# Shaping a minibinder against RsfS

A tryptophan sits on a strand of the ribosomal silencing factor RsfS from Zetaproteobacteria, in a site where hydrophobic side chains are bordered by charged loops. A 91-residue minibinder covers this site, mainly with its third and fourth helices.

Target sequence: MSKETEQESLEALTTAVVEALEDKKATDILVIDVRGRCDFTDRFVLASGRSDRQLKALANSVGEAAHRFQLPAKTEGLEAAEWVLVDLGDVVVHLFLPEVRESFQLERLWAVPSGVITAS

Starting binder: SSELEREYREALEEAEETKEEVRKAKNISEEVRKEALEMTDKAEKMLRKKLKEGLDENVLLAIILFFAALQFALQFGEPSVEFVLRIFRKR

Modelled complex:
């Protein structure tokens, strides 16, 4: 498996994840790619939802997208579904309520220029 | 840029705060504490490496996310901390 094919697969998965989040009206979508640049998992996708019900819908939508790639999706929440994580292996999706963003000052994650468009 | 460098240095301060919170936590095992400290130390070393070799916005963002997630998980105890460590660990 060449590096180009692995990168193409990662981009396709990322695109499907972003589309799944947009379909369920996530806001503040941010892609953080660290492949080959640090010791963390290769790519994080961050997004916000307005309620625990929307976070669950977002997680389910991401899981359905992962299924099309024949990937297991392991979904876990930090109790009360205020910060939901969907682990797809090469991509990890983080879903937040606004309260979590405020309590940990996570708004700075979206203030650093990263190239992710939040207006979509 | 000088603003990105400032953000890196603030993240180094956050690394020390995170280590202090992990050391003080009473709701985690020593095994989990050791791993949390090791991963925080690796993140700190990466920040210092990028300050020397060339700043990287995405590395900074990933490390900030790790510190925030770990500090948040410490409020809920060992299962939450283990989950965060698993999520951020290289596969």
């Amino acid at each position: 498996m060449s590096k180009e094919t692995e990168q193409e697969s990662l981009e396709a998965l990322t695109t499907a994840v972003v589309e799944a989040l947009e379909d369920k009206k996530a806001t503040d979508i941010l892609v953080i790619d660290v492949r080959g640049r640090c010791d963390f998992t290769d790519r994080f996708v961050l997004a916000s939802g307005r309620s625990d019900r929307q976070l669950k819908a977002l997680a389910n939508s991401v899981g359905e997208a992962a299924h099309r790639f024949q990937l297991p999706a392991k979904t876990e929440g930090l109790e009360a579904a205020e910060w939901v994580l969907v682990d797809l292996g090469d991509v990890v999706v983080h879903l937040f309520l606004p309260e979590v963003r405020e309590s940990f000052q996570l708004e700075r994650l979206w203030a650093v220029p990263s190239g992710v468009i939040t207006a979509s | 840029s000088s603003e990105l460098e400032r953000e890196y240095r603030e993240a180094l301060e956050e690394a020390e705060e995170t280590k202090e919170e992990v050391r003080k936590a009473k709701n985690i095992s020593e095994e989990v504490r050791k791993e949390a400290l090791e991963m925080t130390d690796k993140a700190e070393k990466m920040l210092r490496k990028k300050l020397k070799e060339g700043l990287d916005e995405n590395v900074l963002l990933a490390i900030i996310l790790f510190f925030a997630a770990l500090q948040f998980a410490l409020q809920f105890g060992e299962p939450s901390v283990e989950f965060v460590l698993r999520i951020f660990r290289k596969r």

All structures here are predicted, and each verdict on binding is computed from them, not measured. Every variant is built on the incumbent, the best design so far, and compared with it.

## Helix 3 and the end of helix 4

Problem: What does N58T, early in binder helix 3, do to the starting design?

Solution: The variant scores far below it. N58 hydrogen-bonds to the backbone of target D33, whereas threonine bonds to target R37. The binder's C-terminal end also loses backbone hydrogen bonds to target T41 and D39, suggesting that the D33 bond helps seat the whole binder.

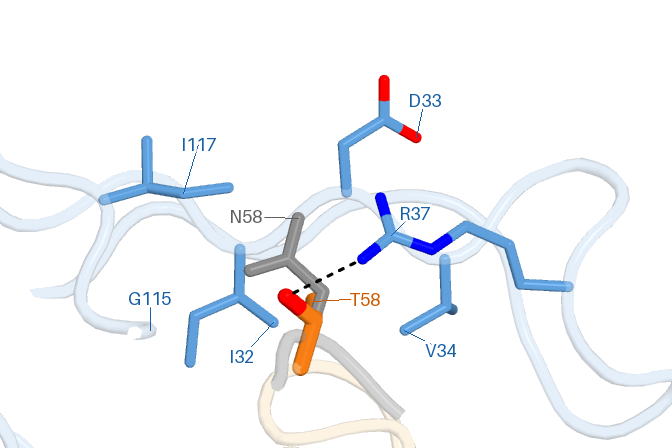
N58T near target I32, D33, V34 and R37, with the old side chain gray, the new one orange and target residues blue. Only one of the repeated predictions is pictured each time, with dashes for its possible hydrogen bonds; the text goes by what most predictions agree on, which may be fewer bonds.

Problem: How does A68V in helix 3 fare together with R86K in helix 4?

Solution: The pair is expected to give a weaker binder. Valine keeps alanine's contacts with target F104 and L106 and adds W83. R86 has no steady partner, while its replacement lies near the like-charged target K74. Crowding or repulsion could be responsible, and this variant cannot separate them.

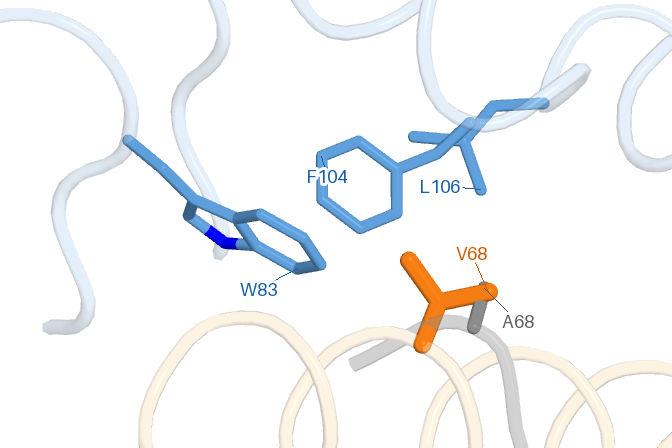
A68V beside target W83, F104 and L106.

Problem: What follows when L65F puts a ring in the middle of helix 3?

Solution: It scores below the incumbent. Phenylalanine retains target F44, L46, W83 and H94 and reaches F96 and F104, but binder L61, A62 and F72 each lose a contact. Despite gains elsewhere, the bulkier ring may shift the helix into a poorer fit.

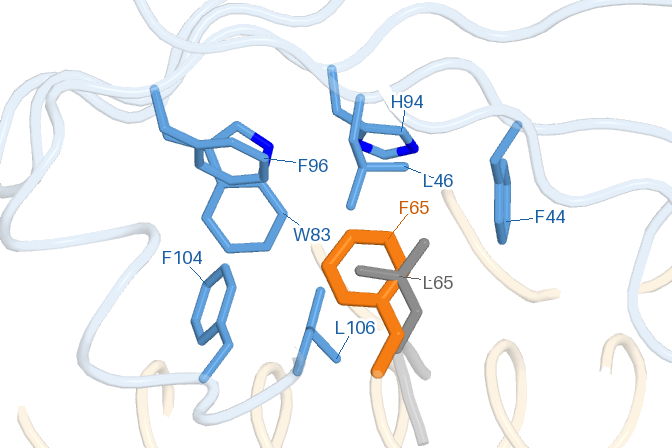
L65F among target F44, L46, W83, H94, F96 and F104.

## The loop between helices 3 and 4

Problem: How does the design respond to P79I in this loop?

Solution: The variant scores far above the start and becomes the incumbent. Proline has no lasting contact, whereas isoleucine rests against target E76, W83 and L85. Nearby, binder S80 gains a backbone hydrogen bond to target E76, and binder F76 and E78 reach target F104 and A80, respectively. Isoleucine probably covers hydrophobic strand surface, and removing proline's constraint may let the loop settle.

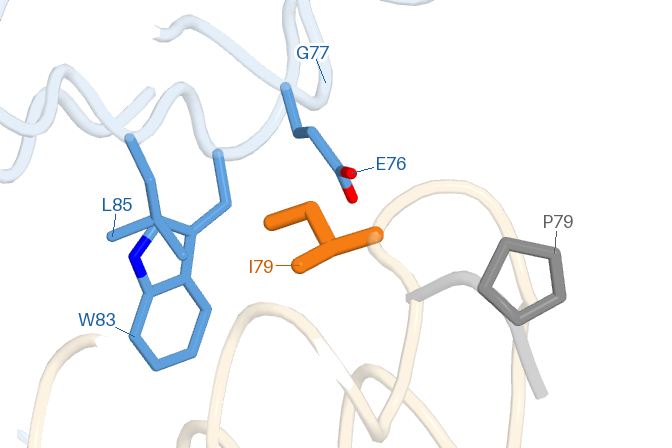
P79I near target E76, W83 and L85, with the old binder laid onto the new pose.

## The contact face of helix 3

Problem: With I79 carried forward, what comes of A69W in helix 3?

Solution: A far weaker binder is expected. Alanine lies directly against target W83, and the tryptophan variant cannot be placed with confidence. The likely reason is too little room for a large ring.

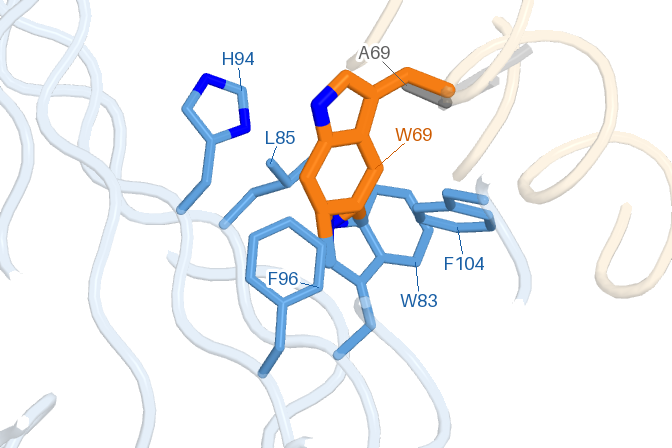
A69W with target W83, L85, H94, F96 and F104.

Problem: Does shortening a helix 3 side chain with I64V matter?

Solution: The variant scores about level, so I64 stays. Isoleucine touches target R108 and L109, and valine keeps only L109, while binder F88 gains a backbone hydrogen bond with target T41. This position appears to tolerate a small trim.

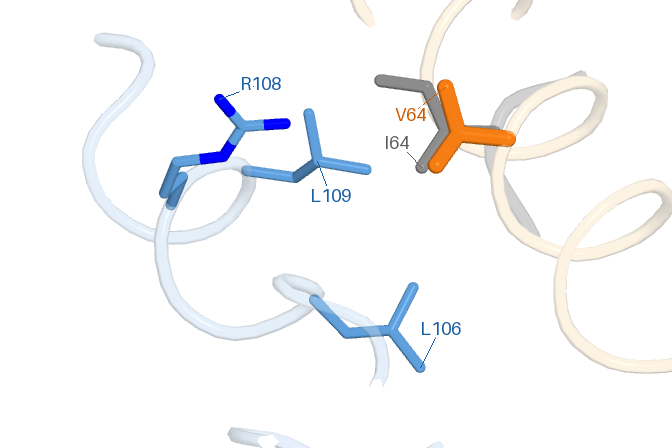
I64V beside target L106, R108 and L109.

Problem: What is the effect of adding a hydroxyl farther along the helix, through F72Y?

Solution: Predicted binding is essentially unchanged, and F72 is retained. Either ring meets target W83 and F104. Tyrosine adds a hydrogen bond to target E82, which may merely repay the cost of taking these polar groups out of water.

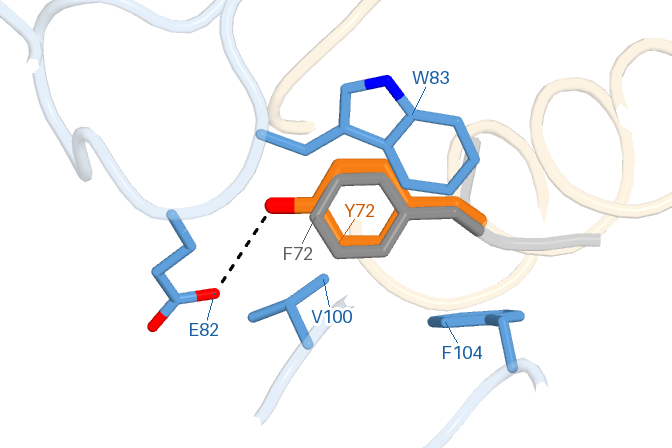
F72Y with target E82, W83, V100 and F104.

## Around the target's E76 strand

Problem: Where does a variant land with E57Y at the start of helix 3 and F83L in helix 4?

Solution: It scores far below the incumbent. Tyrosine keeps glutamate's contact with target V112 and adds I117. Binder F83 spans target K74, E76, L85 and D87; leucine gives up K74 and D87 and picks up L78. Binder F76 also leaves target F104. Losing the broad ring is a plausible cause, though neither substitution is tested alone.

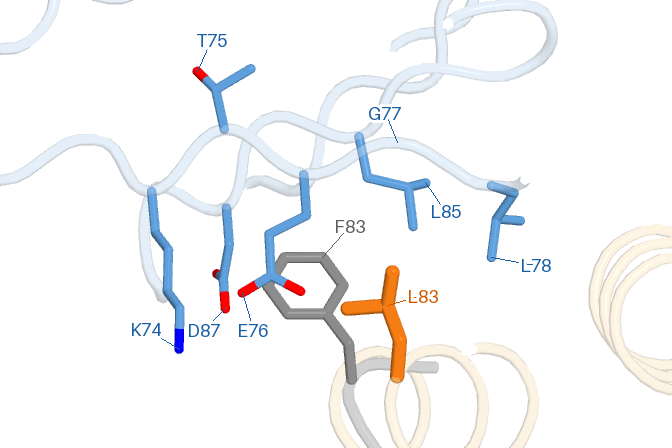
F83L near target K74, E76, L78, L85 and D87.

Problem: What if the binder loop takes two tyrosines, E78Y and I79Y?

Solution: This is expected to be a much weaker binder. Y78 keeps the contact with target A80 and removes a like-charge pairing with target E82. Y79, however, misses target W83, and binder S80 loses a hydrogen bond to target E76. Together the rings may be too bulky for the loop to lie flat.

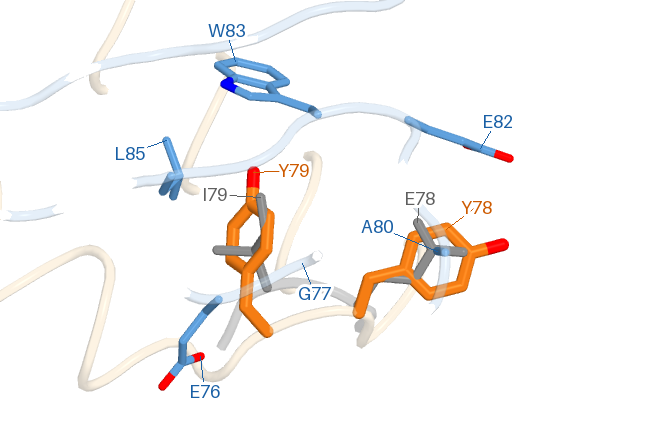
E78Y and I79Y with target E76, A80, E82, W83 and L85.

Problem: How do M46K in helix 2 and E78T in the loop perform together?

Solution: The variant scores above the incumbent and replaces it. Lysine touches target C38 as methionine does. Threonine stays against target A80 without holding a negative charge near target E82, and binder F88 and R89 gain backbone hydrogen bonds to target T41. Relief of repulsion may help, although it does not rescue the double tyrosine variant. Lysine may also suit the acidic loop around target C38, so the credit remains with the pair.

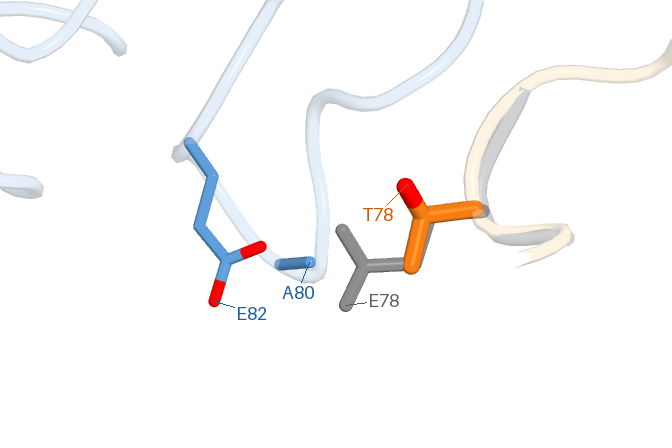
E78T beside target A80 and E82.

Problem: With K46 and T78 now in place, what do F72I in helix 3 and F83R in helix 4 bring?

Solution: The result scores far below the incumbent. Isoleucine keeps target W83 and F104 but loses V100. Arginine leaves target K74 and forms salt bridges with target E76 and E79, plus a hydrogen bond to the G77 backbone. These polar gains apparently cannot make up for removing both aromatic rings.

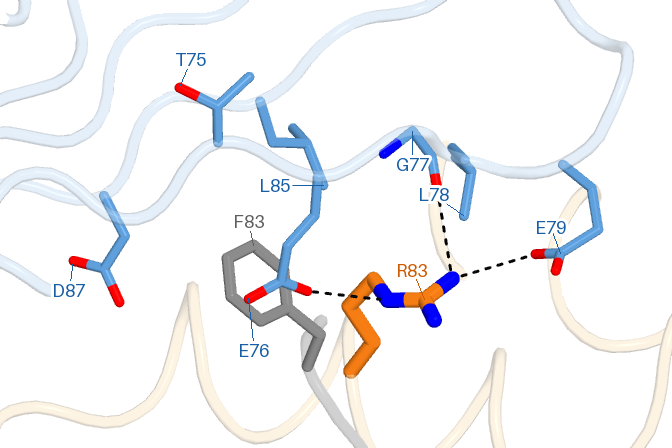
F83R near target E76, G77, E79 and L85.

## Helix 1

Problem: Does E3S, near the binder's N terminus, change the ranking?

Solution: It scores about the same and is not kept. Glutamate has no regular partner, while serine touches target I117 and T118 and hydrogen-bonds to the I117 backbone. This end of the target is probably flexible, so contacts there may be worth little.

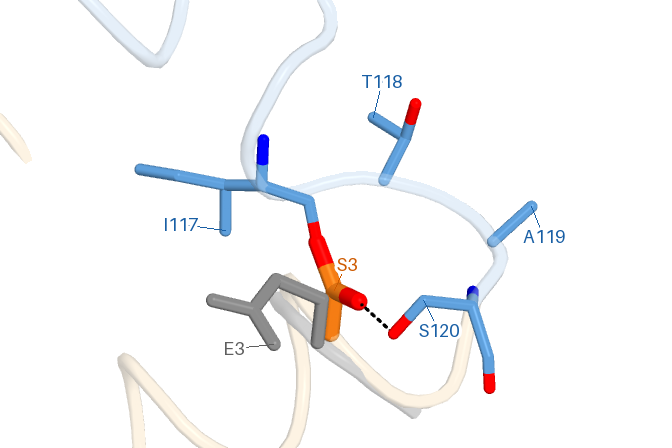
E3S with target I117, T118, A119 and S120.

Problem: What happens when E14N removes a charge from helix 1?

Solution: The variant is expected to bind about as well as the incumbent, which stands. The salt bridge from E14 to target R108 disappears, and asparagine finds no stable replacement. Salt bridges open to water often contribute little, as may be the case here.

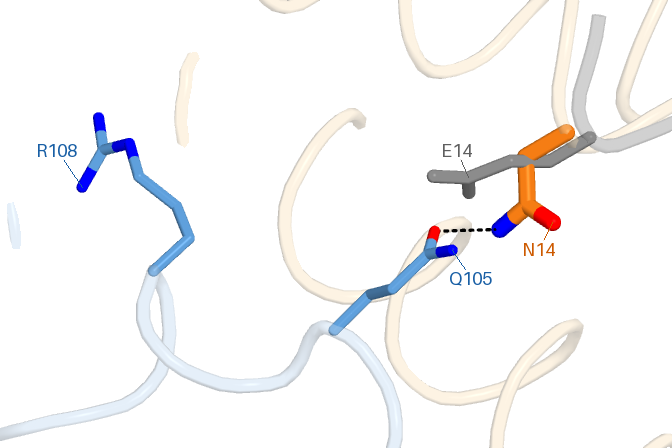
E14N near target Q105 and R108.

## Helix 3 and its flanking helices

Problem: How does K50R in helix 2 combine with N58D in helix 3?

Solution: The pair scores on a par with the incumbent and is not carried forward. K50 only grazes target R37, and arginine makes no persistent contact. Aspartate preserves asparagine's hydrogen bond to the target D33 backbone and adds a salt bridge with R37. Set beside N58T, this suggests that reaching D33 matters more than bonding to R37.

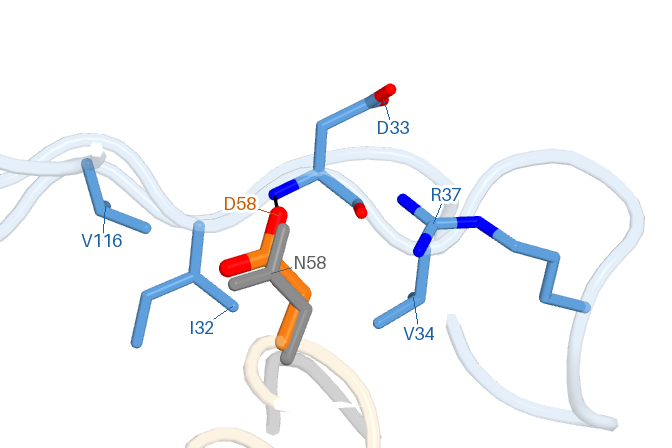
N58D beside target I32, D33, V34 and R37.

Problem: What should we expect from A69K and F72W, a turn apart on helix 3?

Solution: They score far below the incumbent. Binder A69 and F72 both lean on target W83, with F72 also meeting V100 and F104. The variant has no reliable placement, so its contacts cannot be read. The echo of A69W points to crowding at position 69, but W72 may contribute.

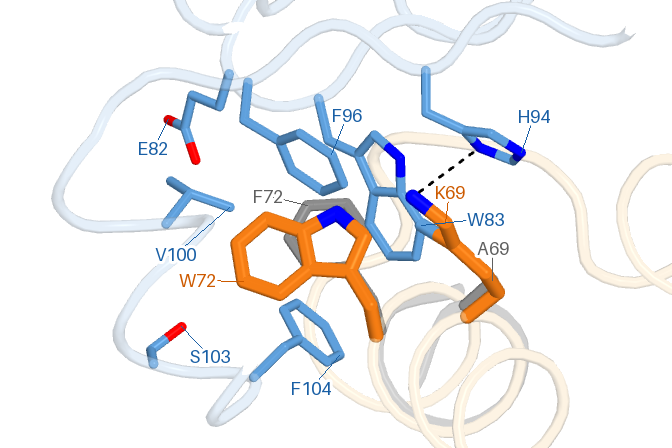
A69K and F72W among target W83, H94, F96, V100 and F104.

Problem: How does the design fare with N58F in helix 3 and F88Y in helix 4?

Solution: It is expected to be a weaker binder. F58 keeps target R37 but loses I32 and the D33 backbone bond. Y88 still meets target F40 and F44 but loses H94, and neither it nor binder R89 now bonds to target T41. The lost D33 bond recalls N58T, though either substitution could be responsible.

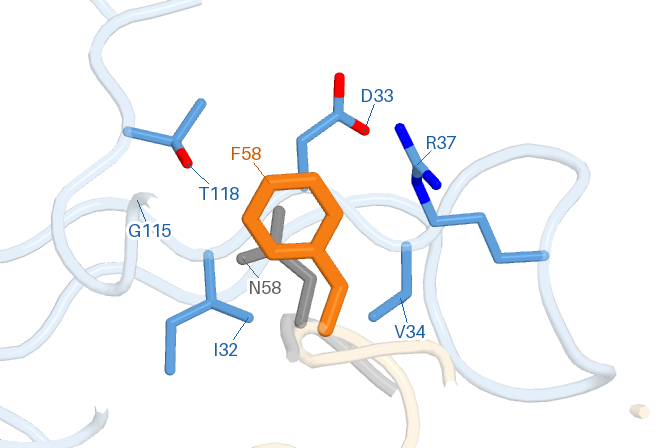
N58F near target I32, D33, V34 and R37.

Problem: What results from L4K in helix 1 with K50L in helix 2?

Solution: The variant scores roughly even, leaving the incumbent in place. Position 4 has no consistent target contact either way, and L50 drops lysine's faint touch on target R37. Binder K46 trades its contact with target C38 for a hydrogen bond to the R37 backbone. Both substituted positions seem peripheral.

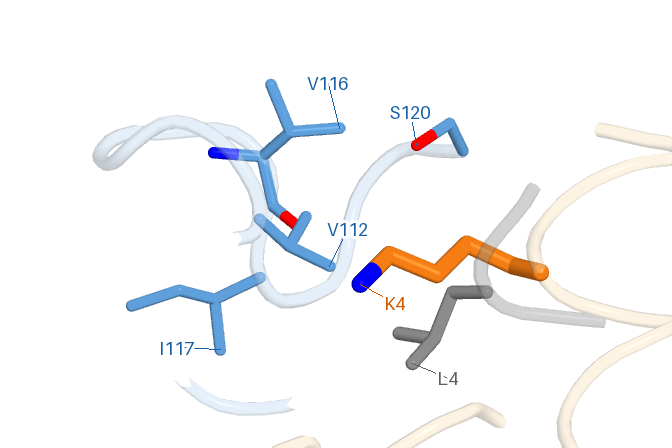
L4K with target V112, V116, I117 and S120.

## The whole interface

The best design carries M46K, E78T and P79I. It scores far above the start, and its interface is predicted with confidence.

Final binder: SSELEREYREALEEAEETKEEVRKAKNISEEVRKEALEMTDKAEKKLRKKLKEGLDENVLLAIILFFAALQFALQFGTISVEFVLRIFRKR

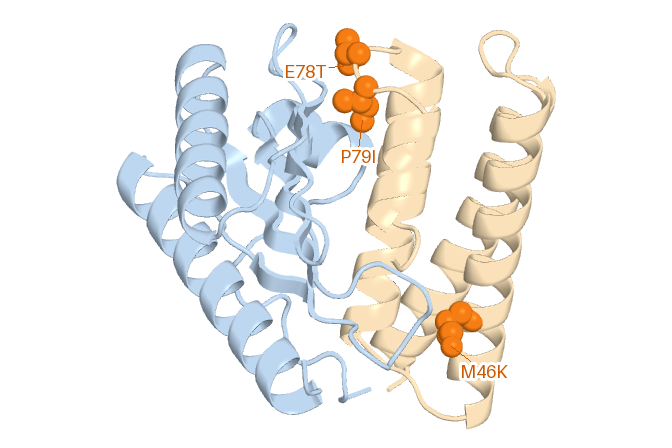
The final complex, with the target pale blue, the binder pale orange and the side chains changed by M46K, E78T and P79I as orange spheres.

The predictions favor a closely fitted hydrophobic face on binder helix 3: leucine at 65 against target F44, L46 and H94, alanines at 68 and 69 against target W83, and phenylalanine or tyrosine at 72 against target W83 and F104. Over target E76 and L85, they favor isoleucine at binder position 79, the clearest single gain, and phenylalanine at 83.

At the edges, the better-scoring designs have asparagine or aspartate at binder position 58, bonded to the target D33 backbone. They keep binder F88 against target F40, F44 and H94, with the nearby backbone bonded to target D39 and T41. Binder K46 and T78 are favored as a pair, and the preferences at 68, 83 and 88 also rest on paired substitutions.

The tested changes in helix 1 and at binder positions 50 and 64 make little difference. What the predictions advise against is enlarging binder positions 65 or 69, giving up the bond to target D33, filling the loop with tyrosines, or trading away the rings at binder positions 72 and 83, even for new salt bridges.